Substitutions in a minibinder against the ferredoxin-type protein NapF

The target was the ferredoxin-type protein NapF from Gammaproteobacteria.

Target sequence: MTDNLSRRGFFRQASGRGDVRRPPWTGDDFTDQCTRCNACIDACPEAILIRGDGGFPEIRFDVNGCTLCGDCVAVCEEAVFDTARPAFPWHASIQSHCLALAGIHCQSCQDACDYNAIQFPPRLGSAPRPELDTDACVGCGACLPACPNNAIALEVANG

Starting binder sequence: SYEREARKVLRAIVEKVAKGEEGLTMKELELLRRYLRNAKKFSPETKEYIYETLKEIEKKVKGNKEFIRMLKRLIQIIKHQ

All structures and binding outcomes described here were predicted by computation rather than measured.

Trial 1. The I77N substitution was predicted to be strongly unfavorable for binding compared with the starting design, which remained the current lead. Ile77, in the binder's fourth helix, had rested against the target's loop residue Asp114. With asparagine there, the binder could not be placed on the target with confidence. Asparagine is similar in size but polar, so the result suggested that this position needed a nonpolar surface, even beside a charged residue.

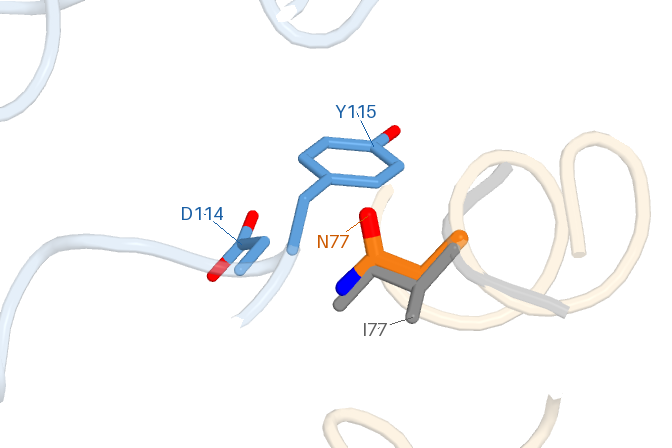
I77N overlaid on the earlier design's pose near target Asp114 and Tyr115, with the old side chain gray, the new one orange and the target's residues blue. These views use one predicted model apiece and draw its polar contacts as dashes; only those that persist from model to model count as bonds in the text.

Trial 2. What R73K did to predicted binding, relative to the current lead, was reduce it sharply. Arg73, one turn before Ile77 on the binder's fourth helix, had formed a salt bridge with target Asp114. The lysine variant gave no reliable model of the complex and was dropped. Lysine keeps the positive charge, so charge alone was apparently insufficient. Arginine reaches farther, and its flat guanidinium group can donate hydrogen bonds to both oxygens of a carboxylate.

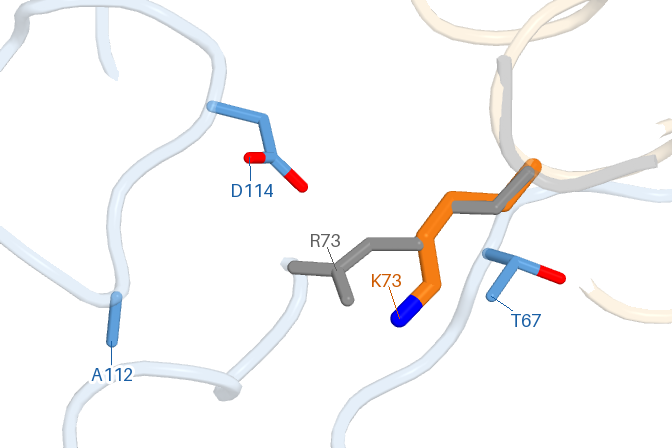
R73K with target Thr67, Ala112 and Asp114.

Trial 3. In the I77L variant, predicted recognition of the target was much poorer than in the current lead. The contact between binder Ile77 and target Asp114 gave way to an uncertain placement of the whole binder, so isoleucine stayed. Leucine is just as large and about as hydrophobic, but it branches one carbon farther from the backbone. Shape therefore seemed to matter here as well as nonpolar character.

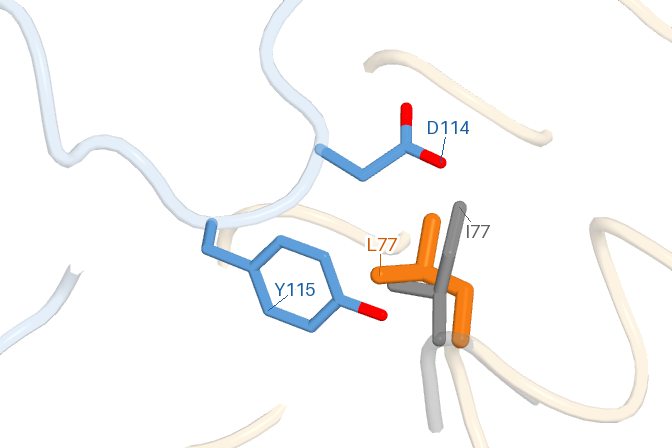
I77L beside target Asp114 and Tyr115.

Trial 4. The outcome of V17A was a predicted gain in binding, and this variant became the current lead. Position 17 lay in the binder's first helix, and neither valine nor alanine made a lasting contact with the target. The contacts thus did not explain the gain. Alanine favors helices more than valine does, so an effect on the binder's own fold was one possibility.

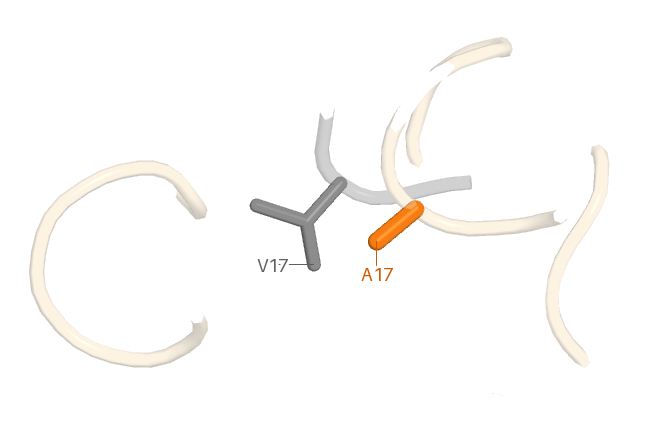
V17A, with no target residue near enough to be drawn.

Trial 5. The combination of N38Y and R73H had a strongly unfavorable predicted effect on binding and was discarded. In the binder's second helix, Asn38 had hydrogen-bonded to target Asn116, whereas tyrosine only leaned against it. His73 replaced the salt bridge to target Asp114 with a hydrogen bond, and it also touched target Thr67 and hydrogen-bonded to its backbone. Elsewhere, binder Arg33 lost its hydrogen bond to the backbone of target Asp111. Histidine is short and mostly uncharged at neutral pH, so it was plausibly a poor stand-in for arginine, though the loss could not be assigned to either substitution alone.

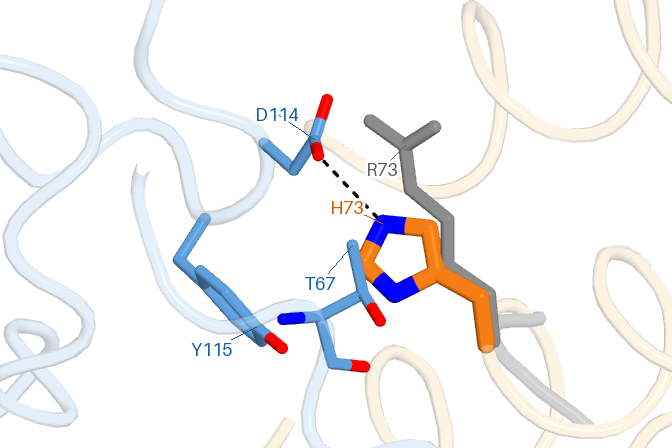
R73H with target Thr67, Asp114 and Tyr115, the old binder overlaid on the new pose.

Trial 6. Relative to the current lead, R69A reduced predicted binding, and it was not kept. Arg69, in the binder's fourth helix, had formed a salt bridge with Glu46 in a target loop. Alanine, with neither the reach nor the charge, made no consistent contact. The missing salt bridge was the simplest explanation for the decline.

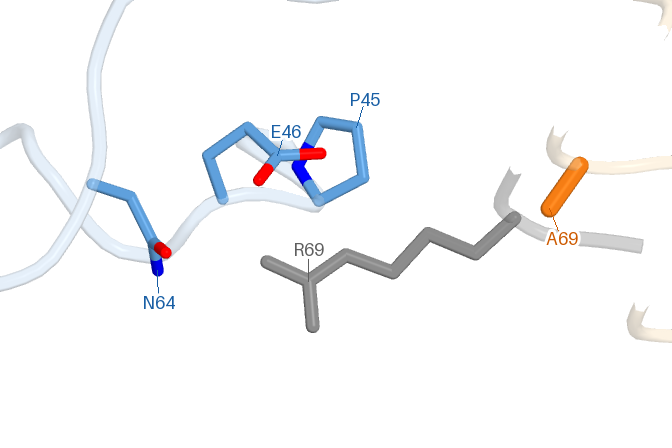
R69A near target Pro45, Glu46 and Asn64.

Trial 7. With I77F, recognition of the target was predicted to be far poorer than in the current lead. Where binder Ile77 had sat against target Asp114, phenylalanine left no trustworthy bound arrangement. Its rigid ring may have been too bulky for the space. A polar residue, an isomer and an aromatic residue had now all fared badly, which pointed to a close fit for isoleucine, and it was retained.

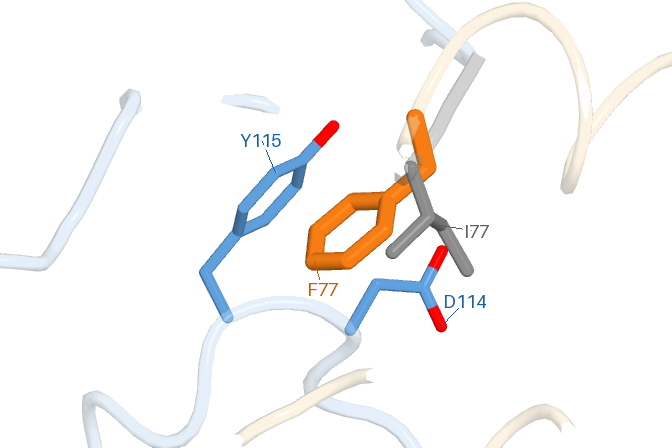
R69's helix neighbor position 77, changed by I77F and overlaid on the earlier design's pose beside target Asp114 and Tyr115.

Trial 8. The outcome of R69I was a large predicted loss of binding, leaving the current lead unchanged. The substitution removed the binder's charged partner for target Glu46, and no dependable complex emerged. Alanine had removed the same salt bridge at a smaller cost. Isoleucine may have added a further penalty by putting a branched, nonpolar group near the acidic residue, although no contacts were available to confirm this.

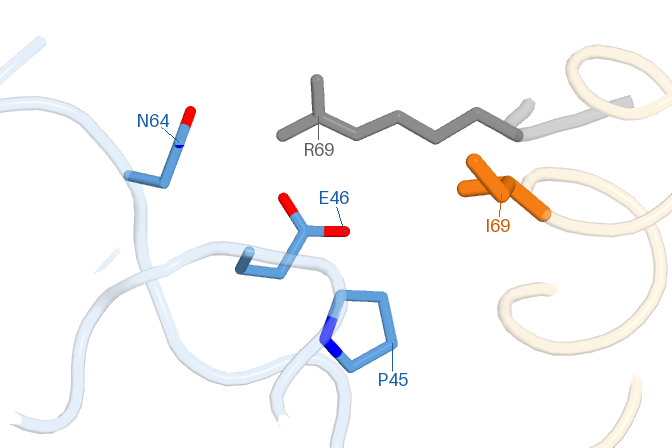
R69I near target Pro45, Glu46 and Asn64.

Trial 9. Q76A was predicted to be favorable for binding, and it joined V17A in the current lead. Gln76, in the binder's fourth helix, had lain against the target loop residues Thr67, Leu68 and Cys69. Alanine kept only the contact with Leu68, but binder Lys72 gained a salt bridge with target Asp71, and binder Arg73 now rested against target Thr67. The small methyl group probably suited the nonpolar leucine while letting the helix settle against the loop. Trimming one side chain can help its neighbors reach the target.

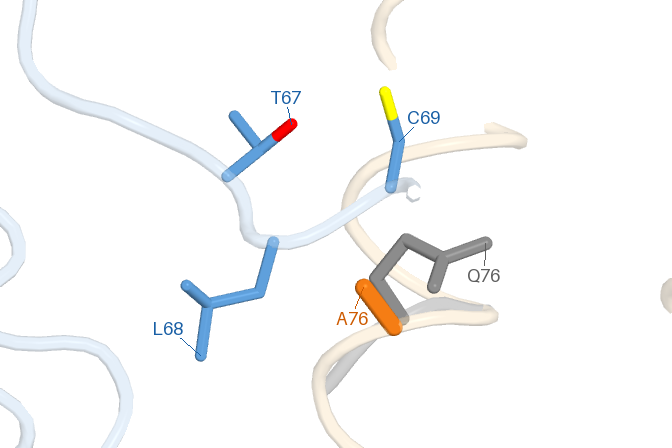
Q76A facing target Thr67, Leu68 and Cys69.

Trial 10. What R37A and R69L together did to predicted binding was reduce it greatly, and neither was carried forward. Arg37, in the binder's second helix, had hydrogen-bonded to the backbone of target Gln110 and lain against Asp114, while alanine held no stable contact. Leu69 gave up the salt bridge to target Glu46 and only grazed target Leu68 and Tyr115, with the binder now in a different pose. Removing a positive anchor from each contacting helix probably let the binder shift, but their separate contributions were unresolved.

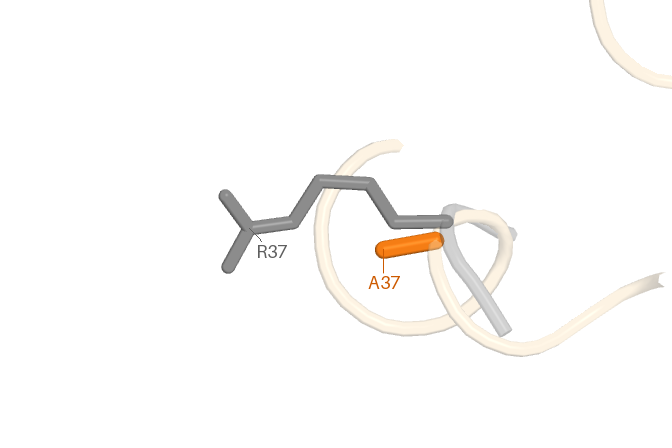
R37A with the old binder overlaid on the new pose and no target residue near enough to be drawn.

Trial 11. In the variant carrying R33G and K40S, predicted recognition was far poorer than in the current lead, so both were rejected. In the binder's second helix, Arg33 had formed a salt bridge with target Asp114 and a hydrogen bond to the backbone of Asp111, whereas Lys40 had merely brushed target Ala136. The variant had no well-defined position on the target. Glycine can supply neither of the arginine's side-chain interactions and tends to destabilize helices. That made R33G the likelier cause, although it was not tested alone.

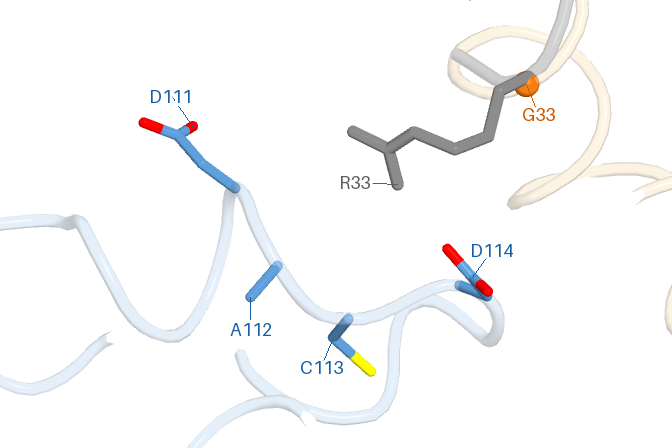
R33G overlaid on the earlier design's pose, with target Asp111, Ala112, Cys113 and Asp114.

Trial 12. The outcome of K41Y with H80Y was a predicted gain in binding, and both entered the current lead. Position 41, in the binder's second helix, made no persistent target contact as either lysine or tyrosine. His80, near the end of the fourth helix, had touched target Trp25, Leu68 and Tyr115 and hydrogen-bonded to the backbone of Leu68. Tyr80 kept only the packing against Trp25 and Leu68. Its larger aromatic ring may have suited this hydrophobic patch, but the contacts did not clearly account for the gain, and neither substitution could be credited alone.

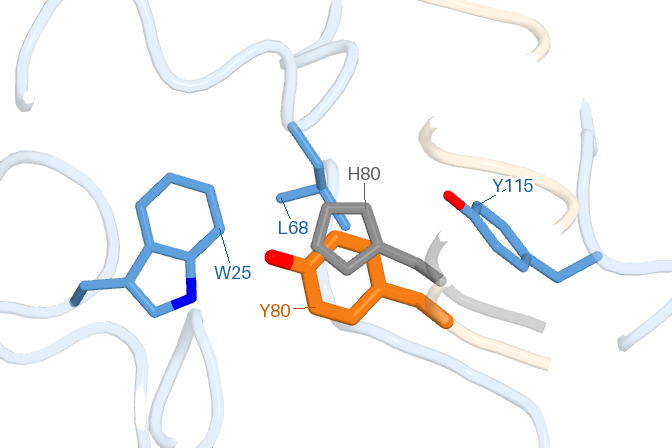
H80Y with target Trp25, Leu68 and Tyr115.

Trial 13. R37K was predicted to be roughly neutral for binding, so the current lead kept arginine. Binder Arg37 had hydrogen-bonded to the backbone of target Gln110 and rested on Asp114. Lysine preserved both interactions, added hydrogen bonds to the backbones of target Asp111 and Cys113, and also touched Asn116. An ammonium group suits a cluster of backbone carbonyls, which may be why lysine was tolerated here but not at binder position 73. The extra contacts brought no clear predicted advantage.

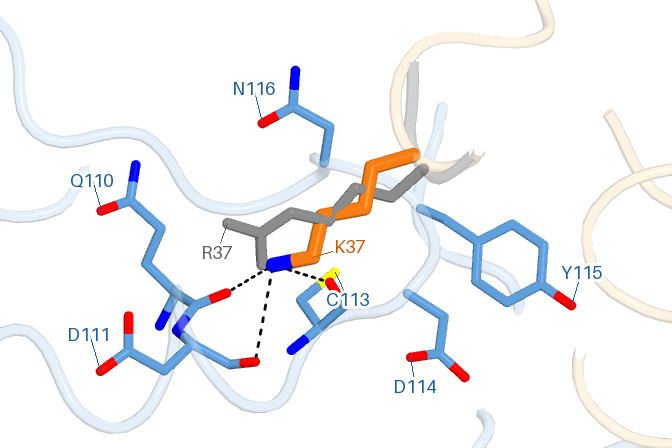
R37K with target Gln110, Asp111, Cys113, Asp114, Tyr115 and Asn116.

Trial 14. Relative to the current lead, A76D lowered predicted binding severely and was set aside. Binder Ala76 had sat against target Leu68, but with aspartate the complex could not be modelled reliably. A carboxylate pressed against leucine would shed water without gaining a charged partner. The nearby acidic residues of the target and aspartate's weak helix-forming tendency may have added to the cost.

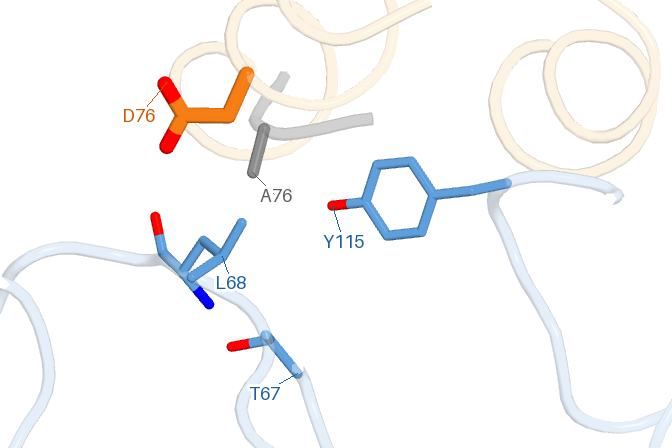
A76D near target Thr67, Leu68 and Tyr115.

Trial 15. In the R73E variant, predicted recognition of the target fell far below that of the current lead. Binder Arg73 had lain against target Thr67 while forming its salt bridge with Asp114, and glutamate yielded no convincing bound structure. Reversing the charge presumably turned attraction into repulsion. Together with the lysine and histidine variants, this suggested that the position required both the charge and the geometry of arginine, which stayed in place.

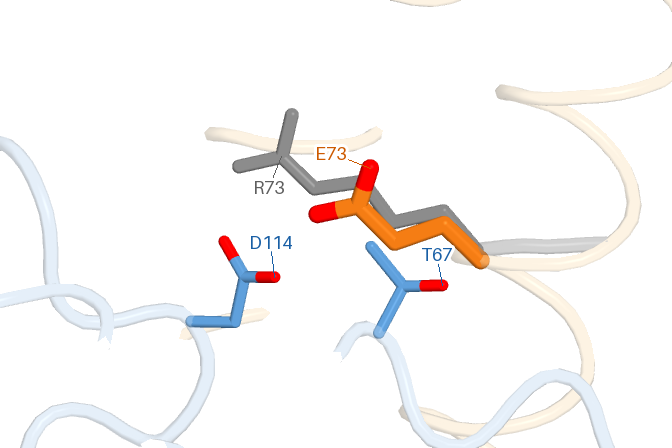
R73E overlaid on the earlier design's pose, with target Thr67 and Asp114.

Trial 16. The outcome of A76W with Q81R was a large predicted loss of binding, and the pair was not adopted. Binder Ala76 had contacted target Leu68, and Gln81, just past the binder's fourth helix, had rested on target Tyr115. The variant's placement was too uncertain to assign new contacts. Tryptophan may have crowded a site where alanine had outperformed glutamine, but a contribution from Arg81 could not be excluded.

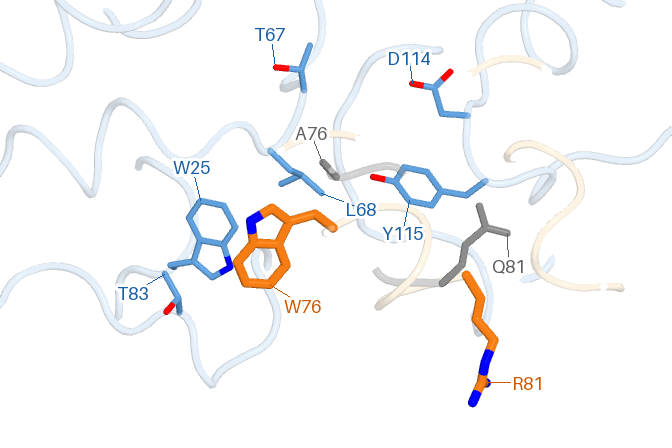
A76W and Q81R with target Trp25, Thr67, Leu68, Thr83, Asp114 and Tyr115.

Trial 17. R69W combined with Q81M was predicted to be unfavorable for binding, and the current lead stood. Binder Arg69 had touched target Pro45 and formed the salt bridge with Glu46. Tryptophan lay against Glu46 and hydrogen-bonded to it, but offered no charge, while Met81 touched target Tyr115 as glutamine had. Elsewhere, binder Arg37 lost its packing against target Asp114, Asn38 its hydrogen bond to target Asn116, and Arg73 its contact with target Thr67. These changes suggested a loosening across both helices, though which substitution caused it remained open.

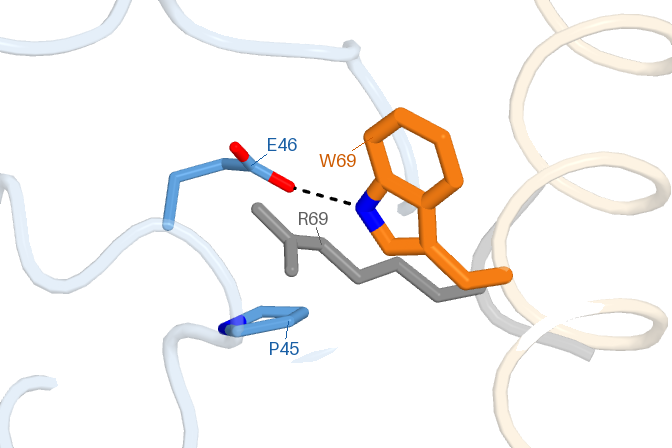
R69W beside target Pro45 and Glu46.

Trial 18. What L24K did to predicted binding, relative to the current lead, was essentially nothing, and it was not kept. Position 24 lay in a binder loop, where neither leucine nor lysine engaged the target consistently. An added positive charge apparently offered little without an acidic partner in reach.

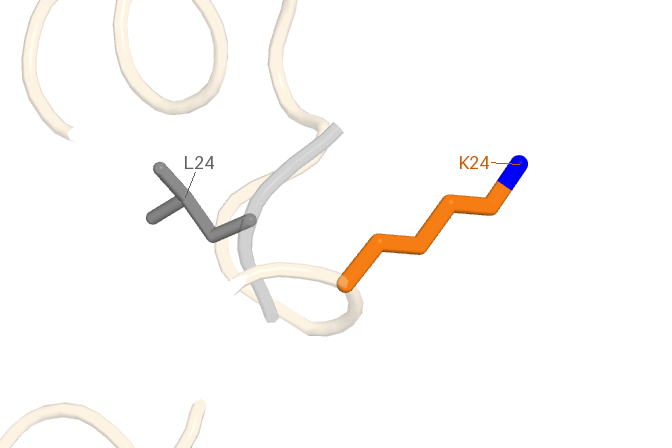
L24K with the old binder overlaid on the new pose and no target residue near enough to be drawn.

Trial 19. In the I68L variant, predicted recognition was about equal to that of the current lead, which kept isoleucine. Binder position 68 lay in the fourth helix but made no sustained target contact with either side chain. The same exchange had been very costly at binder position 77, suggesting that branching mattered much more where the side chain met the target.

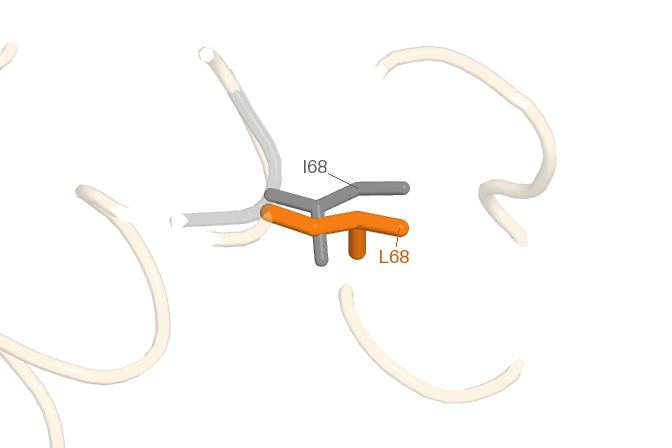
I68L, with no target residue near enough to be drawn.

The best design overall was the one from trial 12, carrying V17A, K41Y, Q76A and H80Y. It was predicted to bind far better than the starting design, and its interface was modelled with confidence.

Final binder sequence: SYEREARKVLRAIVEKAAKGEEGLTMKELELLRRYLRNAKYFSPETKEYIYETLKEIEKKVKGNKEFIRMLKRLIAIIKYQ

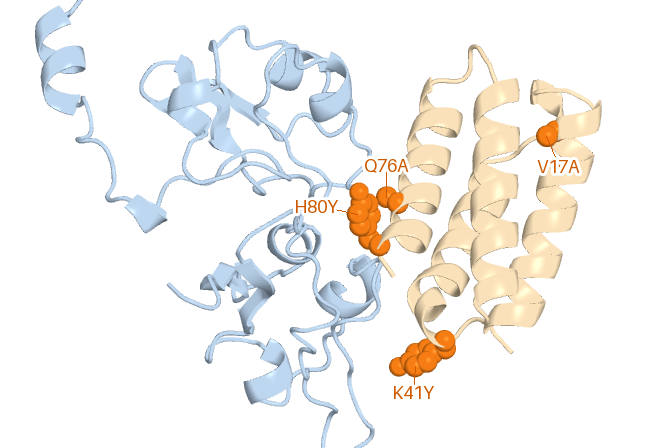
The whole final complex, with the target pale blue, the binder pale orange and the side chains that differ from the start shown as orange spheres.

For this target, the predictions favored a binder whose second and fourth helices converged on target Asp114. Binder Arg33 and Arg73 formed salt bridges to it, and Ile77 packed against it. No replacement tried at 73 or 77 was tolerated, while the evidence for Arg33 came from a paired substitution. Binder position 37 accepted arginine or lysine as a hydrogen-bond donor to the target backbone around Gln110, and Asn38 supplied a polar partner for target Asn116. Further salt bridges joined binder Arg69 to target Glu46 and binder Lys72 to target Asp71.

Around target Leu68, the predictions favored a small, nonpolar alanine at binder position 76. An aromatic residue at 80 lay against target Trp25 and Leu68, with tyrosine favored in combination with K41Y, and binder Gln81 rested on target Tyr115. Alanine at binder position 17 also helped, without a direct contact. The predictions argued against acidic residues at 73 or 76, uncharged replacements for Arg69, probably large side chains at 76, and even the conservative exchanges of lysine for Arg73 and leucine for Ile77.